Editing a nanobody against a C_GCAxxG_C_C family protein

The target, a C_GCAxxG_C_C family protein: MKKSEKAAELFKKGFNCSQAIIGAFCEDYGIKMQTGLKIASGLGSGVRSAEICGAVSGAVLVIGLKYGSDNTDSKTLCNTKTEEFIKMFREINGSIVCRDILGCDITTPHGKEKALAEQYFTTVCLDMVVSAAQILEDLYY

The starting nanobody: QLQLVESGGGLVQAGGSMRLSCAASRNVDNIYMGWHRQAPGKQRELVAKIYGESILYADSVKGRFTISRDNTKNTVYLQMNSLKVEDTAVYYCAAAERGETEFYWGQGTQVTVSS

Modelled complex:
């Protein structure tokens, strides 16, 4: 199963965008799915603030699992890989910021009402989850 | 080396239509293809993209522009309807290959919408 399909399944089950991404990849890096899902729980809705898209923050967790350092003197590679992902995501999707991607701020009553009425969660947000997973796969994660 | 050749730009009256073409030098299935634009004094912005099975439009063009692909011609199209003066920009075709983090860009084609 493609990672993009697995991430889409998790998102459709009701996990947030970040949980969907980490849940699709984390077992390849030795992390139980339950643990990955718990770690990403607070990152939905743009870190609860309509800021960084949950699909992006979930991807950054995956990058950390592959290239991250457990000491203080080896940061350059993970930073570089994160910047590469961010560049790709921004170019492909136009922004990394939730409220820019959606065109509304879902932390406000009016923004959330618009997102529900326009079905942004099941269209735009799902596409962001699929896109982030595809980028990671295309970069050999 | 992937090469991209854009065509179809020019002058058009507001309310009119225009189709841009982007011919790729080889098969581009399963990679990113997109249209971006840059108006004078503004940052380049995404207009429309195809990435795998996913198609996305910028809010400002949704319902007016259609992106499509003809794999037999290795060509991606941007059909632009109901054009507005604010659509005036240089339009760039962009592509990315699997495993690479660099985008290939065409030279751009000018689209000018007169009132």
């Amino acid at each position: 199963m493609k990672k993009s399909e697995k991430a889409a399944e998790l998102f459709k089950k009701g996990f947030n965008c970040s949980q969907a991404i980490i849940g699709a990849f984390c077992e390849d890096y030795g992390i139980k799915m339950q643990t990955g899902l718990k770690i990403a729980s607070g990152l939905g809705s743009g870190v609860r603030s309509a800021e960084i898209c949950g699909a992006v923050s979930g991807a950054v967790l995956v990058i950390g699992l592959k290239y991250g350092s457990d000491n203080t003197d080896s940061k350059t590679l993970c930073n570089t890989k994160t910047e590469e992902f961010i560049k790709m995501f921004r170019e492909i999707n136009g922004s990394i910021v939730c409220r820019d991607i959606l065109g509304c701020d879902i932390t406000t009553p009016h923004g959330k009402e618009k997102a529900l009425a326009e079905q942004y969660f099941t269209t735009v947000c799902l596409d962001m989850v699929v896109s982030a997973a595809q980028i990671l796969e295309d970069l050999y994660y | 080396q992937l090469q991209l050749v854009e065509s179809g730009g020019g002058l058009v009256q507001a309310g009119g239509s225009m189709r841009l073409s982007c011919a790729a030098s080889r098969n581009v299935d399963n990679i990113y293809m997109g249209w971006h634009r840059q108006a004078p004094g503004k940052q380049r912005e995404l207009v429309a993209k195809i990435y795998g099975e996913s198609i996305l439009y910028a809010d400002s063009v949704k319902g007016r522009f259609t992106i499509s692909r003809d794999n037999t011609k290795n060509t991606v199209y941007l059909q632009m309807n109901s054009l507005k003066v604010e659509d005036t920009a240089v339009y760039y075709c962009a592509a990315a290959e699997r495993g690479e983090t660099e985008f290939y860009w065409g030279q751009g084609t000018q689209v000018t919408v007169s009132s």

The site on the target is mostly helical and mixes nonpolar residues (Met88, Ile92, Ile135) with charged ones (Glu84, Lys87, Glu91, Asp127, Asp138). Numbering runs sequentially along each chain, without an antibody scheme. None of these binders has been made or assayed; all structures and outcomes are computed. Each step edits the parent sequence, meaning the best design so far.

The binder's Leu56, in CDR2, grazes target Asn93, Asp127 and Met128. Would you expect L56F to push affinity up or down? Down, by prediction, so Leu56 stays. No reliable binding arrangement emerges, which leaves the cause open.

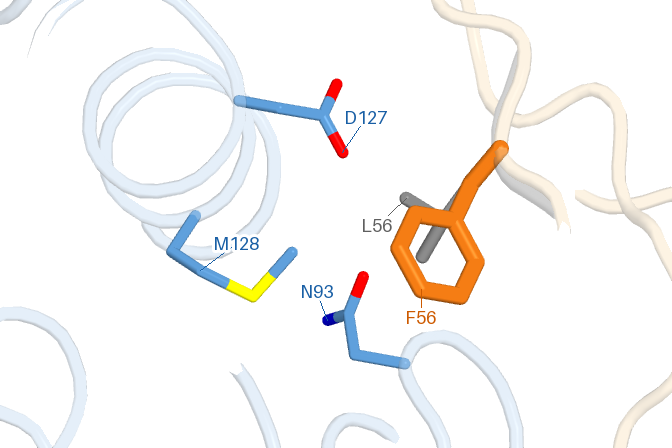
L56F laid onto the parent's pose near target Asn93, Asp127 and Met128, with the old side chain gray, the new one orange and target residues blue. These views use one predicted model apiece and draw its polar contacts as dashes; the text goes by what most predictions agree on, which may be fewer bonds.

Tyr51, in CDR2, lies against target Ile92, Gln134 and Ile135 and hydrogen-bonds to Asp138. Could Y51P cost the binder some grip? Yes, the predicted grip loosens greatly. The variant's placement is uncertain, but proline lacks both the aromatic ring and the hydroxyl, a likely reason.

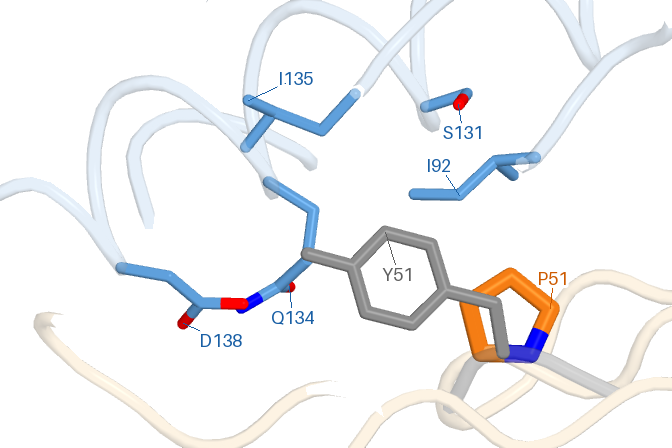
Y51P with target Ile92, Gln134, Ile135 and Asp138.

Lys49, in CDR2, touches target Ile92 and forms a salt bridge with Asp127. Is K49F a stronger or weaker binder than the parent sequence? Much weaker, as modelled, with no dependable pose. Losing the positive partner for Asp127 probably matters.

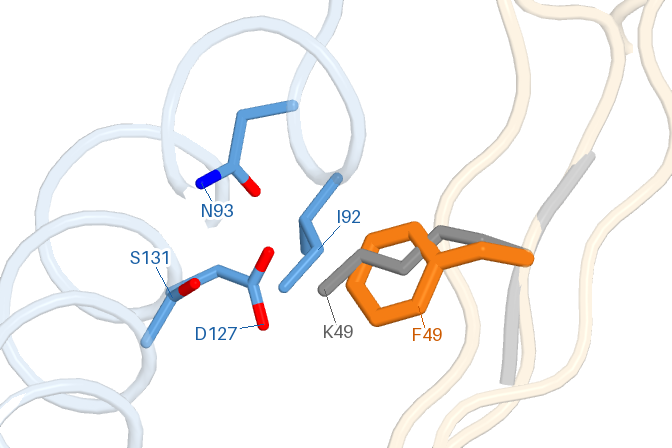
K49F laid onto the parent's pose near target Ile92 and Asp127.

Tyr32, in CDR1, rests on target Ile92. Does Y32N improve binding, or is it a liability? It is predicted to be a serious liability. Its contacts are unresolved, though small, polar asparagine would presumably cover isoleucine poorly.

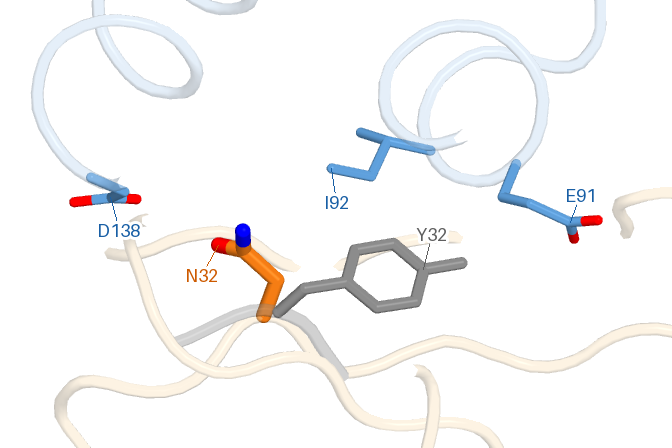
Y32N laid onto the parent's pose near target Glu91 and Ile92.

Thr101, in CDR3, sits against target Glu84. In your view, does T101P move affinity up or down? Computed affinity goes down, and the binder finds no clear seat. Threonine's small polar side chain may suit this acidic neighbor better than a rigid proline.

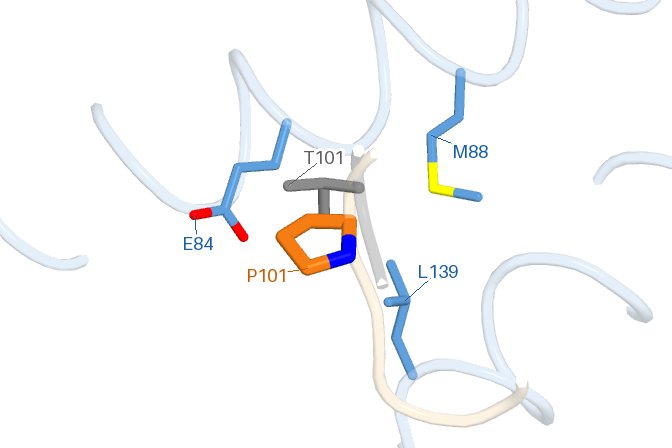
T101P with target Glu84, Met88 and Leu139.

Y51R replaces the CDR2 tyrosine that hydrogen-bonds to target Asp138. Could it loosen the binder's hold? Yes, the modelled hold loosens sharply, with no trustworthy pose. Arginine could in principle pair with aspartate, so tyrosine's shape seems to matter more than charge.

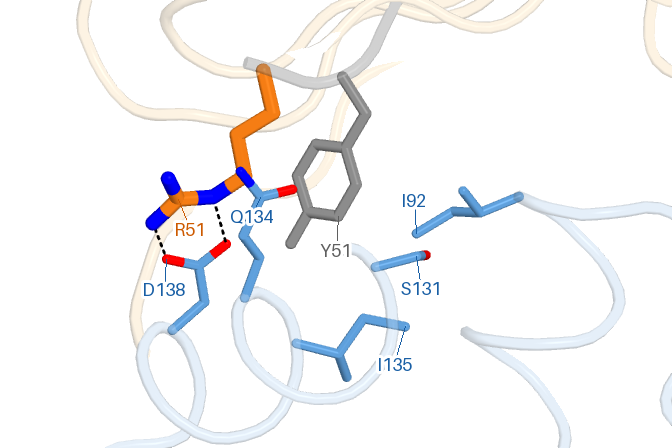
Y51R with target Ile92, Gln134 and Asp138.

Y32P removes the CDR1 ring that leans on target Ile92. Is this variant stronger or weaker than the parent sequence? Far weaker, by prediction, and it cannot be placed reliably. Like asparagine, proline probably fails to replace the ring's broad packing surface.

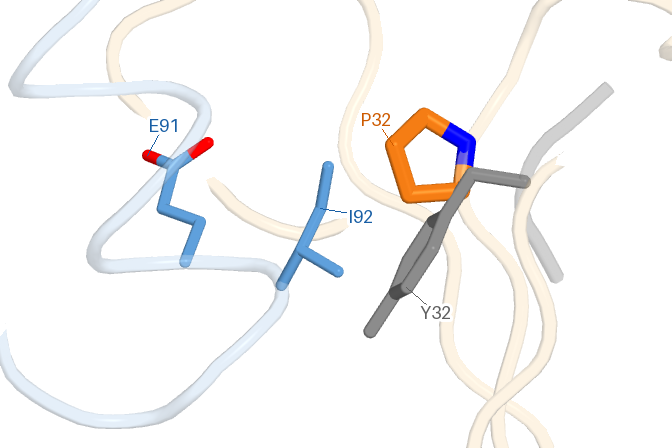
Y32P with target Glu91 and Ile92.

T101K puts a positive charge where the binder's threonine meets target Glu84. Does it help binding, or is it a liability? It is a predicted liability. No credible pose shows a salt bridge, and a long side chain may simply fit less well than threonine.

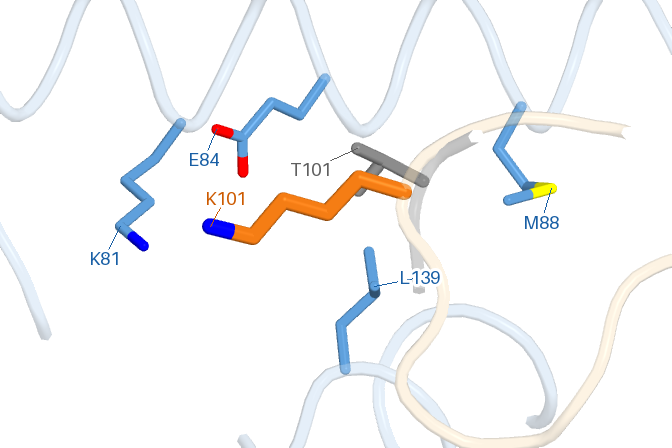
T101K with target Lys81, Glu84 and Met88.

Arg98, in CDR3, presses against target Asp138 and forms a salt bridge with it. Which way would you say R98E pushes affinity? Far down, in the prediction. The geometry is uncertain, but turning an attractive charge pair into a repulsive one is the likely cause.

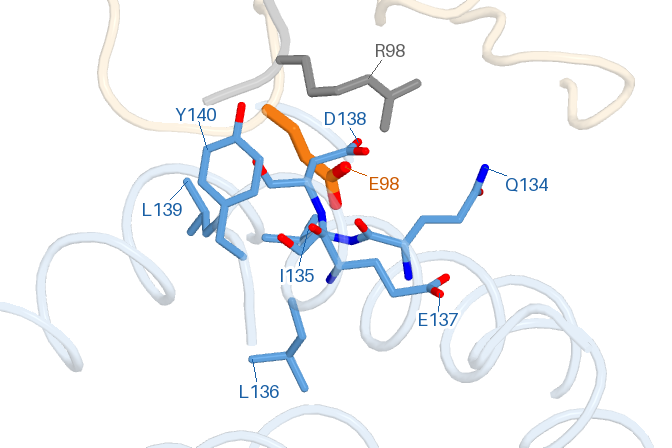
R98E laid onto the parent's pose near target Glu137, Asp138 and Tyr140.

L56Y/G99I changes both the CDR2 leucine that skims target Asn93, Asp127 and Met128 and the CDR3 glycine whose backbone hydrogen-bonds to that of target Asp138. Could the pair cost some grip? Yes, a great deal of predicted grip, leaving no convincing pose. Branched isoleucine might distort the backbone bond, but neither edit can be blamed alone.

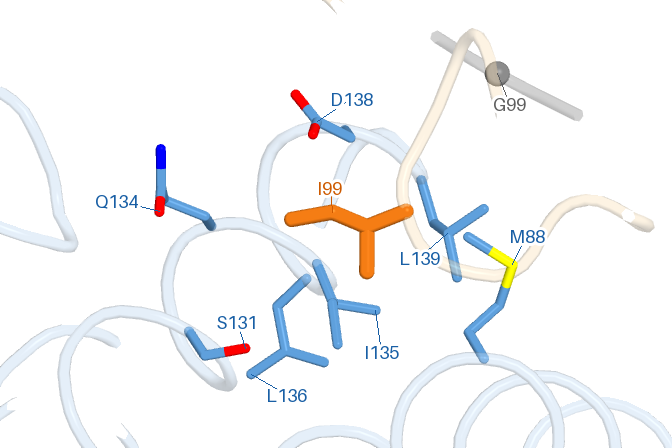
G99I laid onto the parent's pose near target Ile135, Asp138 and Leu139.

Phe103, in CDR3, covers target Met88, Glu91 and Ile92. Is F103L stronger or weaker than the parent sequence, still the starting nanobody? Stronger, as modelled, and the edit is carried forward. Leucine touches the same three residues. Elsewhere, binder Leu56 settles against target Asp127 and binder Asp59 hydrogen-bonds to target Tyr120, while binder Leu46 loses its packing with target Asn93, as do Lys49 and Tyr51 with target Ile92. A smaller nonpolar side chain may let the interface seat more comfortably.

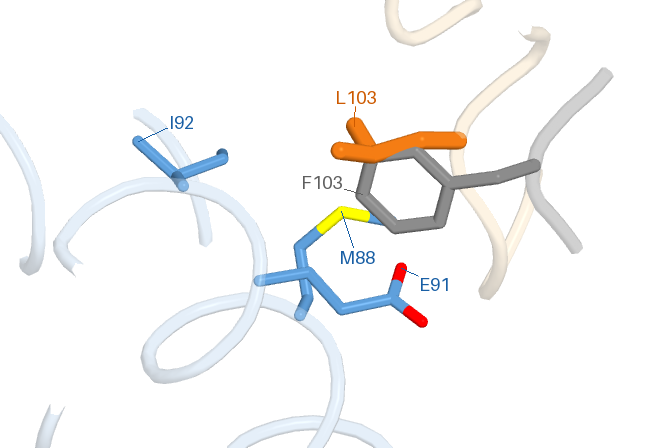
F103L with target Met88, Glu91 and Ile92.

The binder's Lys49 now hydrogen-bonds to target Asn93 and still pairs with Asp127. Does K49H improve binding, or is it a liability? It is a large computed liability, with no settled pose. Histidine is shorter and mostly neutral, so, like phenylalanine, it probably cannot keep the salt bridge.

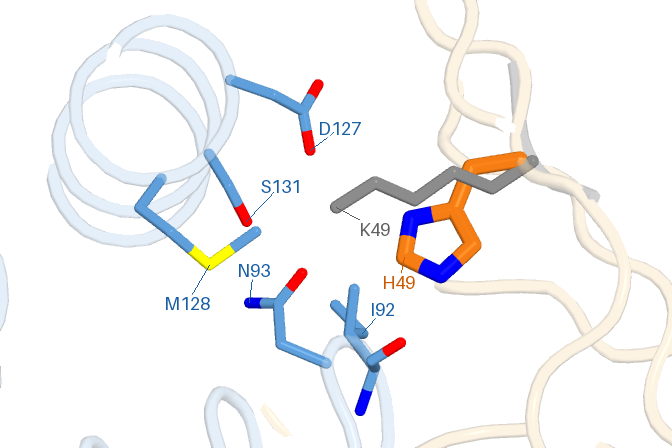
K49H laid onto the parent's pose near target Asn93 and Asp127.

In CDR2, Tyr51 now hydrogen-bonds to target Gln134, Ile135 and Asp138, and Ser54 to target Asp127. Would you expect Y51D/S54T to send affinity up or down? Predicted affinity goes down. Binder Thr54 touches target Gln134, Asp51 lands near the like charge of target Asp138, and Lys49 trades target Asn93 and Asp127 for Ser131. Binder Asp59 also leaves target Tyr120 and approaches Asp127. Poorer charge matching seems likely, though the two edits cannot be separated.

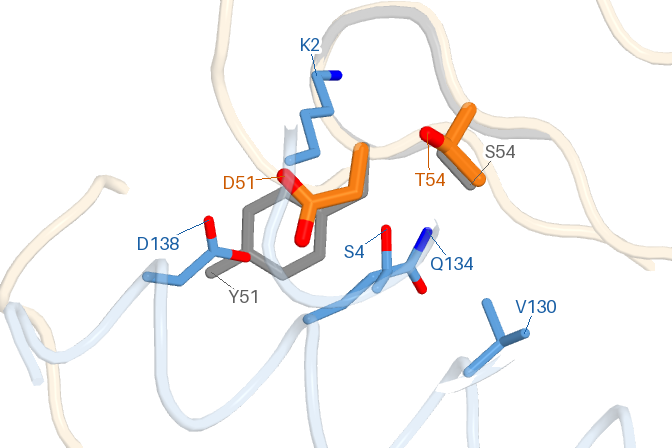
Y51D/S54T, with the old binder laid onto the new pose, near target Val130, Gln134 and Asp138.

The binder's Leu56 now rests on target Val124 and Asp127, and Ala96, in CDR3, on target Met88. Could L56F/A96Y cost the binder some grip? No, the predicted grip tightens greatly, and both edits join the parent sequence. Phe56 lies against target Asp127, while Tyr96 spans target Met88, Ile92 and Asp138 and hydrogen-bonds to the last. Binder Tyr51 and Arg98 gain packing with target Asp138 and Tyr140 respectively, and binder Asp59 lets go of target Tyr120. Tyrosine plausibly fills space that alanine leaves empty. L56F alone fares worse in an earlier parent, but this step isolates neither edit.

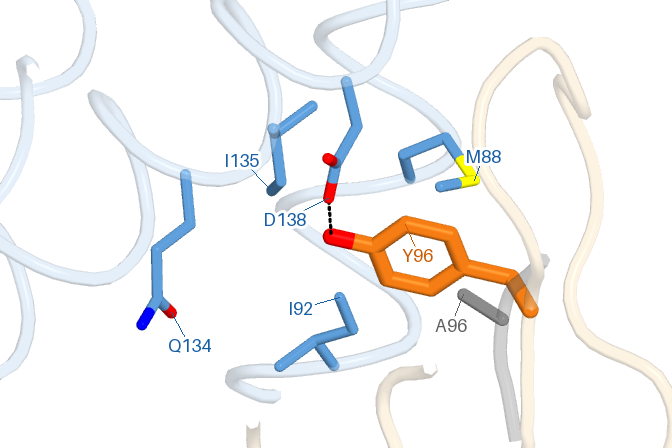
A96Y with target Met88, Ile92 and Asp138.

In this parent sequence, CDR2's Ser54 only brushes target Gln134. Is S54Y a stronger or weaker binder? Stronger, by prediction, and the edit is kept. Tyr54 hydrogen-bonds to target Asp127 and lies against Val130, so its extra reach probably lets it serve a polar and a nonpolar partner together.

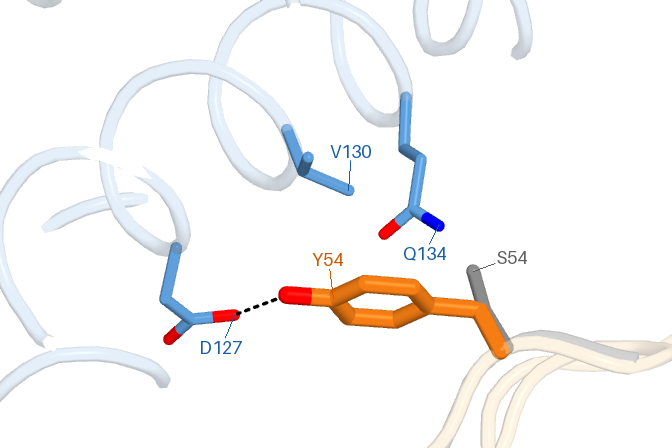
S54Y with target Asp127, Val130 and Gln134.

Y96M replaces the CDR3 tyrosine spanning target Met88, Ile92 and Asp138. Does it improve binding, or is it a liability? It is a major liability, as computed, so Tyr96 stays. Methionine keeps the two nonpolar contacts but loses Asp138, and the binder shifts. Its Tyr51 leaves target Asp138 for Ser131, its His36 leaves target Ile92, and its Ile31 meets Asp138. Nonpolar packing alone appears insufficient here.

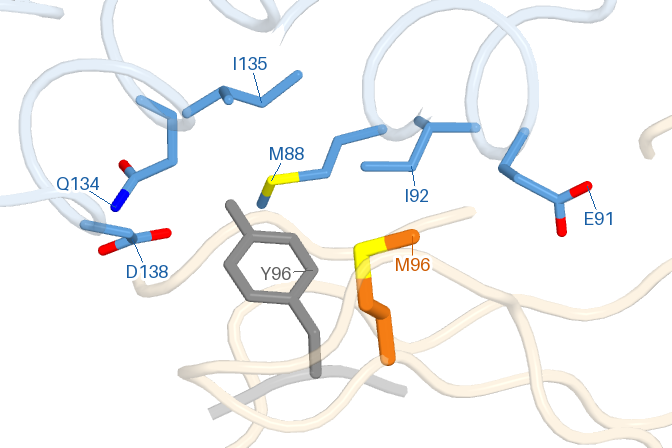
Y96M with target Met88, Ile92 and Asp138.

Leu103, in CDR3, now nestles against target Ile92. What is your guess: does L103K push affinity up or down? Modelled affinity falls steeply, and the edit is dropped. No reliable pose results, but a charge probably sits badly on a surface that accepts phenylalanine and leucine.

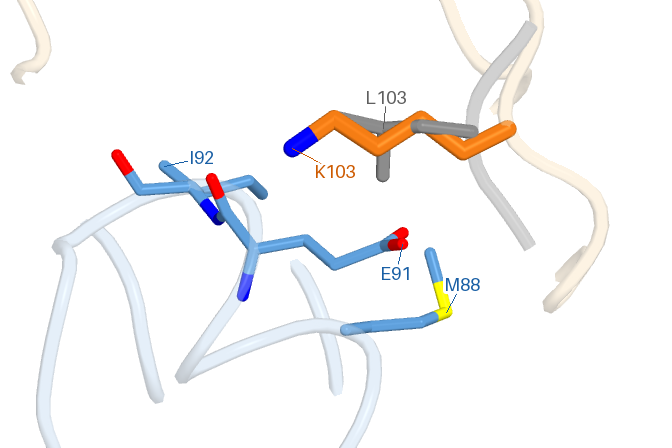
L103K laid onto the parent's pose near target Met88, Glu91 and Ile92.

The best design carries S54Y/L56F/A96Y/F103L, has a confidently modelled interface, and is predicted to bind far better than the start: QLQLVESGGGLVQAGGSMRLSCAASRNVDNIYMGWHRQAPGKQRELVAKIYGEYIFYADSVKGRFTISRDNTKNTVYLQMNSLKVEDTAVYYCAAYERGETELYWGQGTQVTVSS

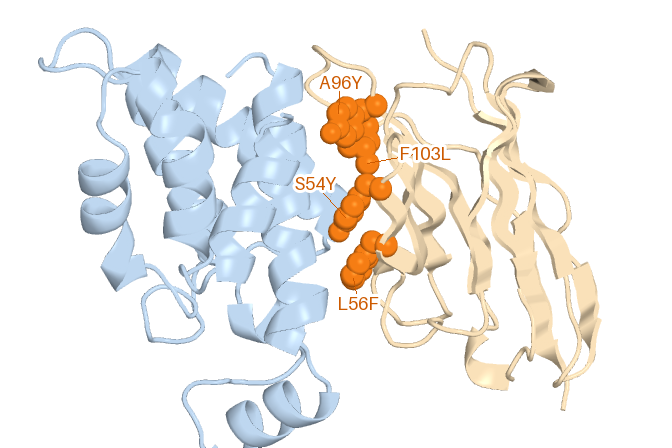
The final complex, with the target pale blue, the binder pale orange and the side chains that differ from the start as orange spheres.

The predictions favor a binder that covers target Met88 and Ile92 while giving polar partners to target Asp127 and Asp138. For the nonpolar patch, they favor the binder's aromatic Tyr32, compact Leu103 and Tyr96, which also reaches Asp138. Around that aspartate they favor the binder's Tyr51, a positive Arg98 and, less certainly, the backbone bond of Gly99. Target Asp127 is best served by the binder's Lys49 and Tyr54, with Phe56 alongside but of unproven value on its own. Binder Thr101 suits target Glu84, and binder Glu102, never edited, pairs with target Lys87.

The predictions disfavor acidic side chains facing target Asp138. In the binder, they also disfavor losing the charge at 49, removing the rings at 32, 51 or 96, placing proline or lysine at 101, and placing lysine at 103.